A minibinder against the bacterial glycine cleavage system H protein

We start with a three-helix minibinder of 63 residues, which rests its first and third helices on the strands of a bacterial glycine cleavage system H protein. All the structures and binding effects here are computed, and none has been measured.

Here is the target: MYPENLKYTKTHEWLRVEGQKGYVGLSYYAQDQLGDIVFVELPEIGTEVTQGKAFGVVESVKAVSDCYAPVSGKVVERNENLETSPELINKDPYGEGWLIAIEMSDPSEVNNLLDVEAYKKHMEEEGHH

And here is the starting binder: SRFSPEEVRMLAATYDARIRELGLDPATARELFGMLEEARRTGSREPFRDLFRRVRALRAAQQ

Predicted complex (target, then binder):
């Protein structure tokens, strides 16, 4: 399931735009491939992030993965619940499993992201899984 | 809270491989494998979280 109102990255992050702010998380595909998430490392509020660069890390029982920023800006919110309940990323990837909110420095960068149809095509081409 | 026995087995195997991949000096490697043994024995989240943080810090230092 991939909400139509989101933008997606090729590295399987989603972005929900709310004015100048963008909420970021991992797509259903990302969490399904990773398996049960056990730890998360997120940047502190105030950290500058850059489109396409790593901002955080998630670890599952099987793998560790960087999370890449969908847009550039400043981290203004982080999901503190993931410290104790990282499984929210698996259980509710588009809701309670969100990671950070970015105050976007260049909202036009959203145009570089994939809509849902382009993202589904990307998953087909990458996945063969 | 604790990891299940299956989760402990999978995490421990993963960390064994990650530690070996770092190519650490013998003293540091012994320290990390000691942490891994404690994590394996207890199954507790905290020792695994400590290992998670330590391995990430060491990997970052190799850049």
């Amino acid at each position: 399931m991939y909400p139509e109102n989101l933008k997606y990255t090729k590295t399987h992050e989603w972005l929900r735009v709310e004015g100048q702010k963008g909420y970021v998380g991992l797509s259903y595909y990302a969490q399904d491939q990773l398996g049960d998430i056990v730890f998360v490392e997120l940047p502190e509020i105030g950290t500058e992030v850059t489109q396409g660069k790593a901002f955080g890390v998630v670890e599952s029982v099987k793998a560790v993965s960087d999370c890449y920023a969908p847009v550039s800006g400043k981290v203004v919110e982080r999901n503190e619940n993931l410290e104790t309940s990282p499984e929210l990323i698996n259980k509710d990837p588009y809701g309670e499993g969100w990671l950070i909110a970015i105050e976007m420095s260049d909202p036009s960068e959203v145009n570089n992201l994939l809509d849902v149809e382009a993202y589904k095509k990307h998953m087909e081409e990458e996945g063969h899984h | 809270s604790r990891f299940s026995p299956e989760e402990v087995r999978m995490l421990a195997a993963t960390y064994d491989a990650r530690i070996r991949e770092l190519g650490l000096d013998p003293a540091t490697a012994r320290e990390l494998f000691g942490m891994l043994e404690e994590a394996r024995r207890t199954g507790s989240r905290e020792p695994f979280r400590d290992l998670f943080r330590r391995v990430r810090a060491l990997r970052a230092a190799q850049q």

On binder helix 3, Phe52 lies across target Phe39, Glu41, Val57 and Glu59. Binder Phe48 and Arg49, with Phe3 from the opening loop, gather around target Phe39, while binder Arg45 hydrogen-bonds to the backbone of target Val38. On helix 1, Met10, Leu11 and Thr14 meet the target's Val61 loop, and Tyr15 hydrogen-bonds to target Glu59. Binder arginines form salt bridges with target glutamates: Arg18 with Glu59, Arg56 with Glu41, and Arg49 and Arg53 with Glu83.

Every mutation is in the binder. Each variant is made from, and compared with, the best design so far, which I call the baseline.

After p.Glu7Met, p.Leu11Arg and p.Arg53His, the predicted affinity is lower. Originally, Glu7 sits near the like-charged target Asp36, Leu11 touches target Val61, and Arg53 pairs with target Glu83. The variant cannot be placed reliably, so we cannot say what becomes of those contacts.

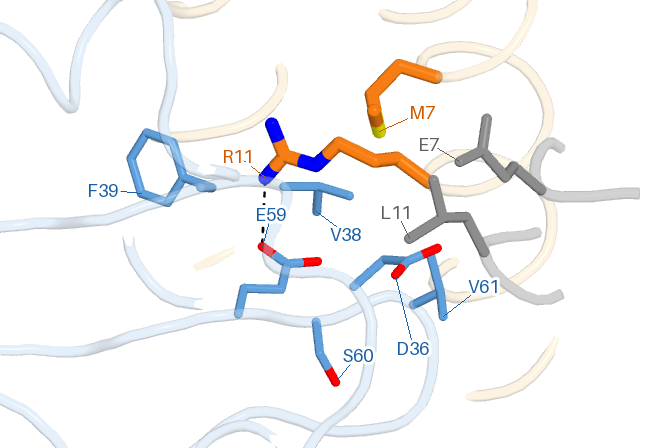
Mutations p.Leu11Arg and p.Glu7Met near target Asp36, Val38 and Val61, with old side chains gray, new ones orange and target residues blue. Here and below, any dashes link polar atoms that lie close in one sampled model; the description keeps to bonds found in a majority of the models.

With p.Arg18His, p.Phe48Val and p.Arg49Ala, the modelled interface is likely worse than the baseline's. We remove arginines that pair with target Glu59 and Glu83, and shrink the side chains covering target Phe39. Any of these losses could matter, and the new binding geometry is uncertain.

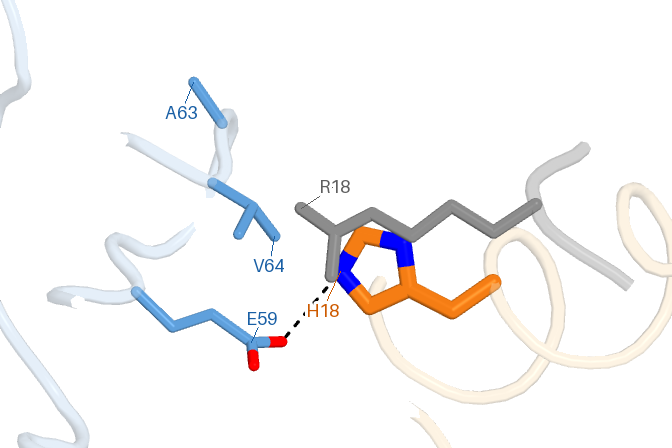
Mutation p.Arg18His beside target Glu59, Ala63 and Val64.

Placing p.Phe3Leu, p.Arg18Gln and p.Arg49Phe in the baseline shifts predicted binding unfavorably. Leucine offers target Val38 and Phe39 less surface than Phe3 does, and neither arginine's replacement can form a salt bridge. That is chemical reasoning only, since no dependable arrangement emerges.

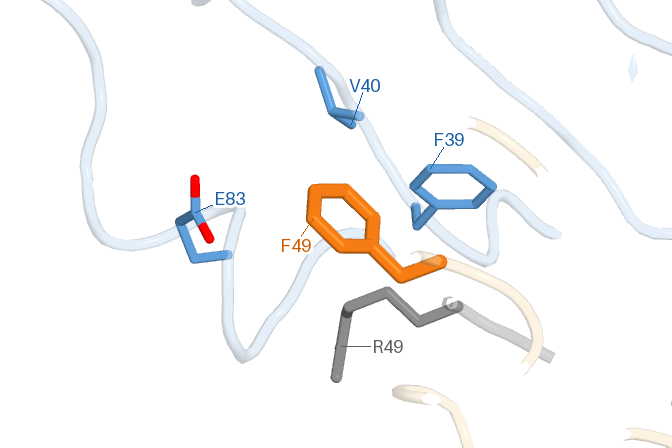
Mutation p.Arg49Phe with target Phe39, Val40 and Glu83.

After p.Arg53His alone, the expected affinity is about the same. The salt bridge to target Glu83 gives way to glancing contact with target Val40, Glu41 and Glu83, and binder Thr14 loses its hydrogen bond to the target backbone. This bridge seems dispensable, but with no gain we keep Arg53.

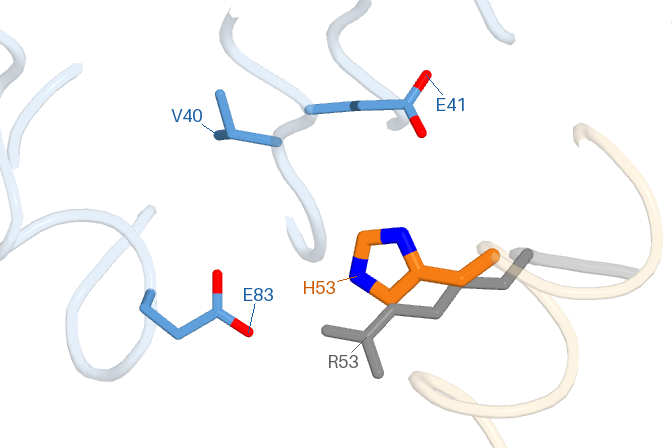
Mutation p.Arg53His with target Val40, Glu41 and Glu83.

For p.Phe3Met with p.Phe52Tyr, the computed interface is likely poorer than the baseline's. Methionine removes a ring from beside target Val38 and Phe39, while tyrosine brings a hydroxyl into the closely packed site of Phe52. Burying that hydroxyl could be costly, but we have no trustworthy structure to check.

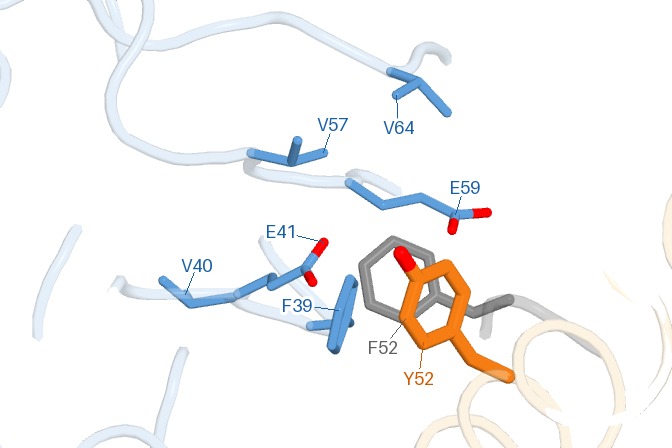
Mutation p.Phe52Tyr among target Phe39, Glu41, Val57 and Glu59.

Together, p.Met10Trp and p.Arg49Glu weaken predicted binding. A bulky ring replaces the flexible methionine on target Val61, and an acid replaces the arginine paired with target Glu83. Crowding and repulsion are both plausible, though the binder's position is unresolved.

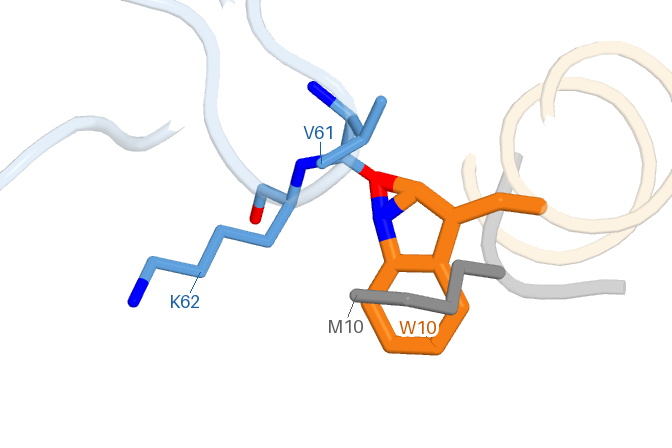
Mutation p.Met10Trp beside target Val61 and Lys62.

After p.Glu7Tyr, the predicted affinity falls. You might expect that removing a negative charge near target Asp36 would help, yet the binder no longer settles convincingly. Perhaps the ring fits poorly, but the contacts do not explain this result.

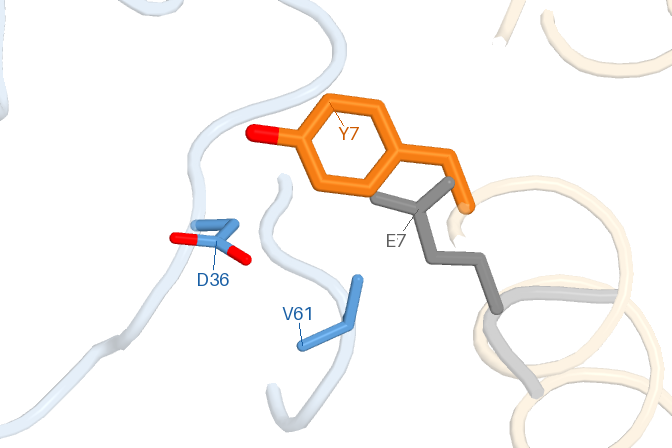
Mutation p.Glu7Tyr near target Asp36 and Val61.

With p.Tyr15Asn, p.Phe48Arg and p.Arg49Lys, the modelled interface is likely worse than the baseline's. Asparagine may be too short to reach target Glu59 as tyrosine does, and arginine puts a charge where Phe48 meets target Phe39. Lysine keeps the positive charge that pairs with target Glu83, but the structure is too uncertain to show whether the bridge survives.

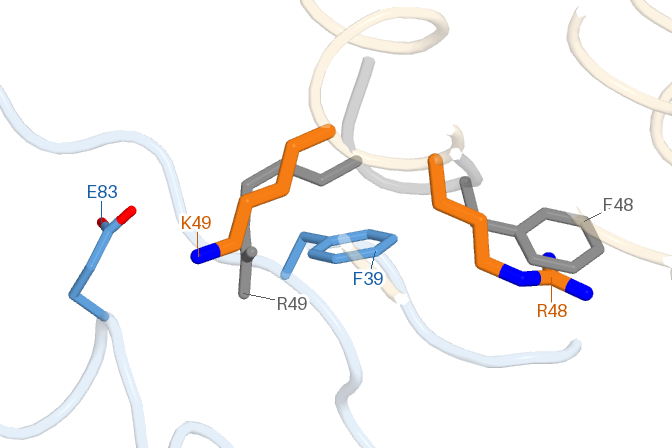
Mutations p.Arg49Lys and p.Phe48Arg, overlaid on the earlier design's pose, with target Phe39 and Glu83.

Introducing p.Phe48Tyr and p.Arg49Met shifts computed binding unfavorably. Both original residues lean on target Phe39. Tyrosine adds polarity there, and methionine cannot reproduce arginine's salt bridge or hydrogen bond to target Glu83. The new contacts are unclear, and either mutation could be responsible.

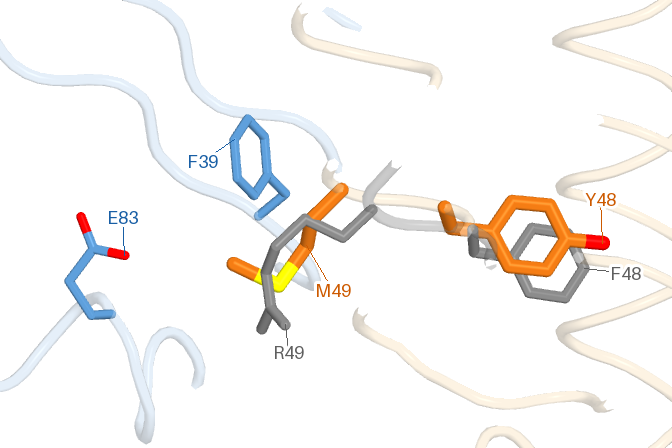
Mutations p.Arg49Met and p.Phe48Tyr with target Phe39 and Glu83.

After p.Glu7Met alone, the predicted affinity is essentially unchanged. Methionine removes the charge near target Asp36 and rests on target Val61, while the salt bridge to target Glu41 passes from binder Arg56 to Arg53. The starting design remains our baseline. Since p.Glu7Met and p.Arg53His are each tolerated, p.Leu11Arg becomes the main suspect in our first variant, although a combined effect is possible.

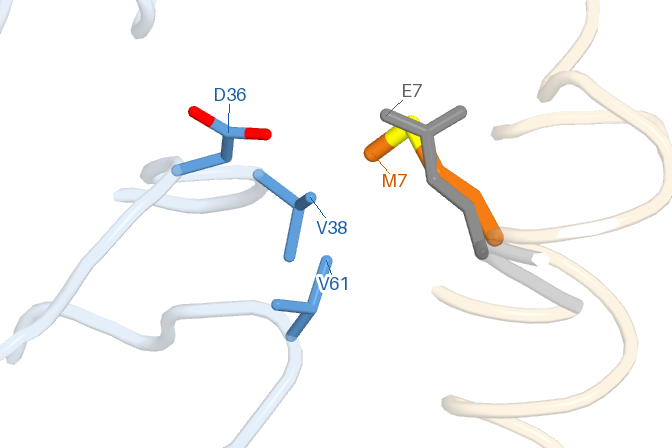
Mutation p.Glu7Met with target Asp36, Val38 and Val61.

For p.Arg18Glu with p.Arg56Asn, the modelled interface is likely better than the baseline's, and we carry both forward. Glu18 gives up the salt bridge to target Glu59 but still touches target Val64. Asn56 stays against target Val57 and replaces the bridge to target Glu41 with a hydrogen bond. So an acidic surface need not be met with arginine everywhere. Shorter side chains may cost less to hold still, but the contacts do not establish why this pair helps, or which mutation matters.

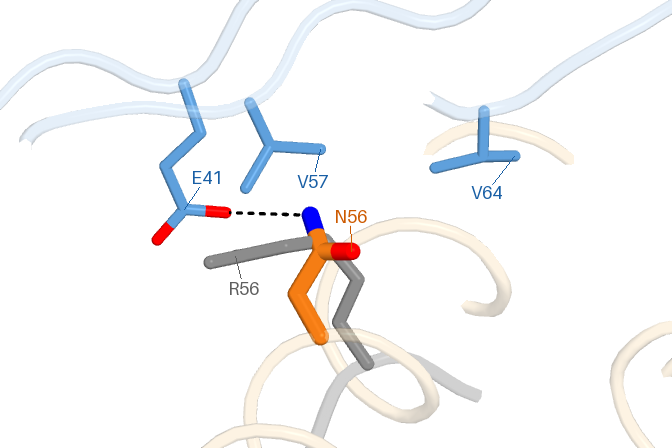
Mutation p.Arg56Asn with target Glu41, Val57 and Val64.

Placed in this new baseline, p.Tyr15Gln shifts predicted binding very favorably, and we keep it. Glutamine, like tyrosine, lies against target Glu59 and hydrogen-bonds to it, so the contacts alone do not account for so large a gain. One possibility is that a slimmer, flexible amide makes the same bond with less strain.

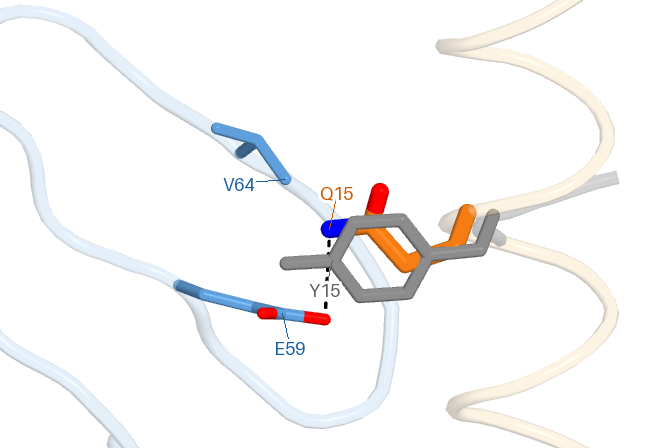
Mutation p.Tyr15Gln beside target Glu59 and Val64.

After p.Met10Gln and p.Glu18Gln, the expected affinity is about the same, and the baseline stands. Binder position 10 still touches target Val61, and position 18 still touches target Val64. Unless the effects cancel, glutamine's carbon chain seems sufficient at both, and position 18 does not need a negative charge.

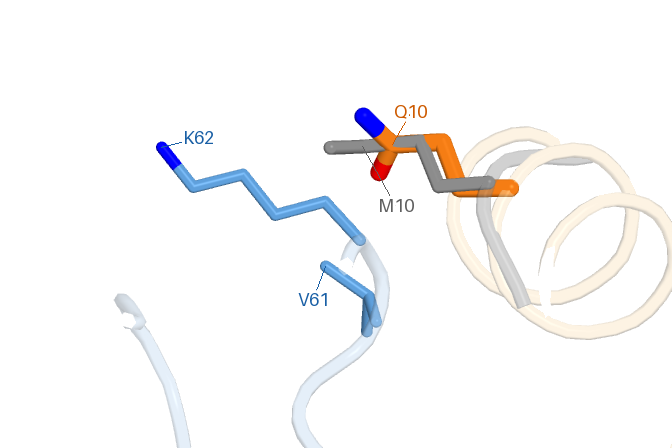
Mutation p.Met10Gln beside target Val61 and Lys62.

With p.Arg45Glu, p.Phe48Glu and p.Arg59His, the computed interface is likely far worse than the baseline's. In the baseline, Arg45 binds the backbone of target Val38 and joins Phe48 on target Phe39, while Arg59 only brushes target Val57 and Val64. The variant finds no convincing placement. Glutamates would plausibly suit neither that aromatic patch nor the target's nearby acids, though the histidine may contribute too.

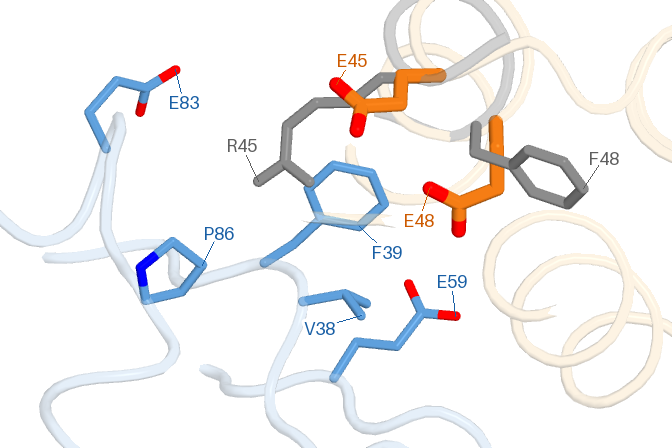
Mutations p.Arg45Glu and p.Phe48Glu, overlaid on the earlier design's pose, with target Val38, Phe39, Glu59 and Glu83.

Putting p.Phe52Ser and p.Arg59Val into the baseline sharply weakens predicted binding. Phe52 spans target Phe39, Val40, Glu41, Val57 and Glu59, a surface that a small, polar serine cannot cover. That is the natural explanation, but the complex is poorly defined, and we have also replaced binder Arg59 at the rim.

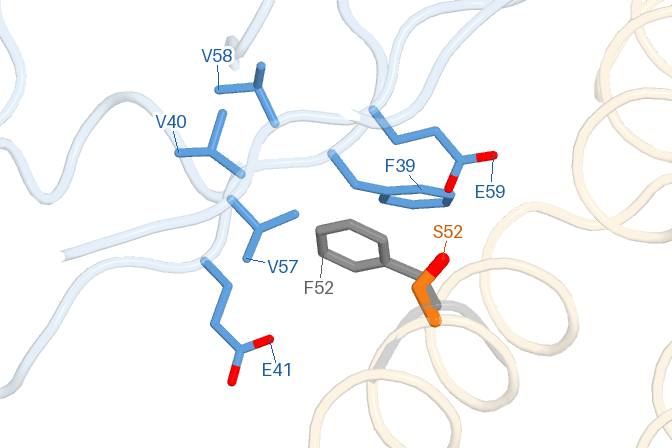
Mutation p.Phe52Ser, overlaid on the earlier design's pose, with target Phe39, Glu41, Val57 and Glu59.

After p.Met10Gln, p.Thr14Val and p.Arg30Glu, the predicted affinity is higher, and all three enter the baseline. Gln10 keeps the contact with target Val61. Val14 gives up threonine's hydrogen bond to that residue's backbone, stays against target Lys62 and Ala63, and now reaches target Glu59. Binder Phe52 also gains contact with target Val58. Closer nonpolar packing may explain the gain, but we cannot credit valine alone. Position 30, on helix 2, has no lasting target contact before or after, yet could act indirectly.

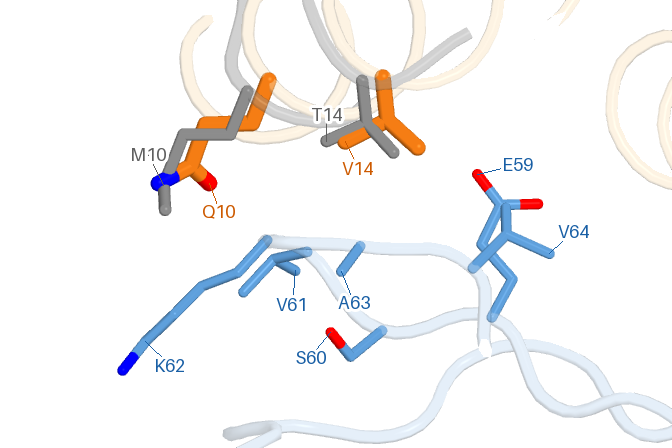
Mutations p.Thr14Val and p.Met10Gln along the target stretch from Glu59 to Val64.

For p.Gln10Met, p.Gln15Leu and p.Gln63Val, the modelled interface is likely worse than the baseline's. Position 10 stays on target Val61, and binder position 63 makes no stable contact either way. Leu15 still touches target Glu59 but cannot hydrogen-bond to it. Binder Val14 also loses contact with that glutamate, as does Arg45 with target Phe39. The missing hydrogen bond is a reasonable suspect, though it is not tested alone.

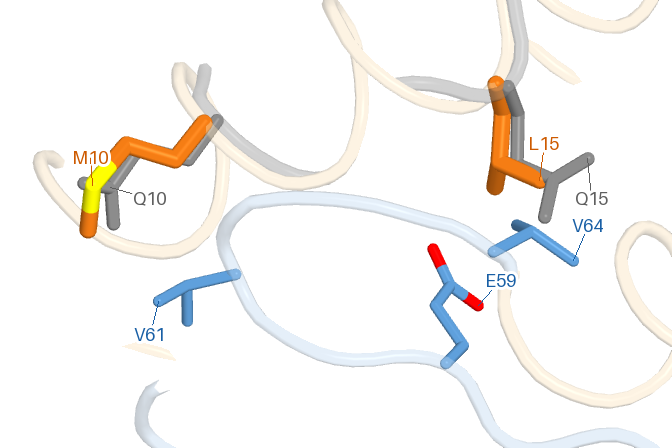
Mutations p.Gln15Leu and p.Gln10Met with target Glu59, Val61 and Val64.

On its own, p.Arg59Trp shifts predicted binding very unfavorably. The arginine merely grazes target Val57 and Val64, and tryptophan makes no consistent contact. Elsewhere, binder Val14 and Gln15 lose their packing against target Glu59, and Asn56 loses its hydrogen bond to target Glu41, which now pairs with binder Arg53. The large ring may disturb how the helices sit, so even a rim position can matter.

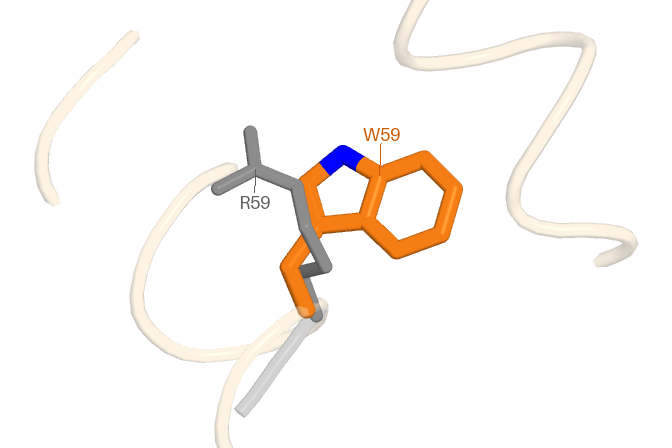
Mutation p.Arg59Trp, with the old binder overlaid on the new pose and no target residue near enough to draw.

The best design overall therefore carries p.Met10Gln, p.Thr14Val, p.Tyr15Gln, p.Arg18Glu, p.Arg30Glu and p.Arg56Asn. It is predicted to bind far better than the start, and its interface is modelled with confidence.

Here is its sequence: SRFSPEEVRQLAAVQDAEIRELGLDPATAEELFGMLEEARRTGSREPFRDLFRRVNALRAAQQ

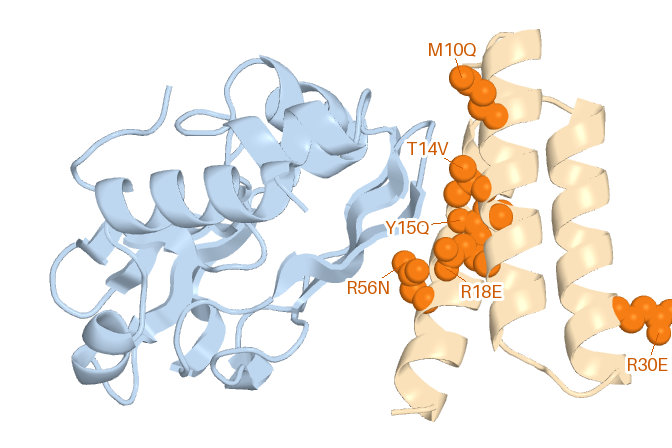
The whole final complex, with the target pale blue, the binder pale orange and side chains that differ from the start as orange spheres.

So what does this target want from a binder? The predictions favor a nonpolar center, with binder Phe52 across the target's strands, Phe3 and Phe48 against target Phe39, and Leu11 against target Val38 and Glu59. Beside these, they favor keeping Arg45 for the backbone of target Val38 and Arg49 for target Glu83. We only see these positions mutated in combinations, so their individual importance is inferred.

The clearest single preference is for glutamine at binder position 15, offering a flexible hydrogen-bond donor to target Glu59. In combinations, the predictions also favor a small nonpolar valine at 14, asparagine at 56 facing target Glu41, and glutamate or glutamine at 18 against target Val64. Position 10 appears to accept methionine or glutamine, and position 53 tolerates histidine in the starting design.

The predictions argue against tyrosine at binder position 7 and tryptophan at 59 and, less directly, against putting charge at 11 or 48, acids at 45 or 49, or a small polar residue at 52. Although this face of the target is acidic, the modelled binding seems to depend more on close packing and well-placed hydrogen bonds than on pairing every glutamate with an arginine.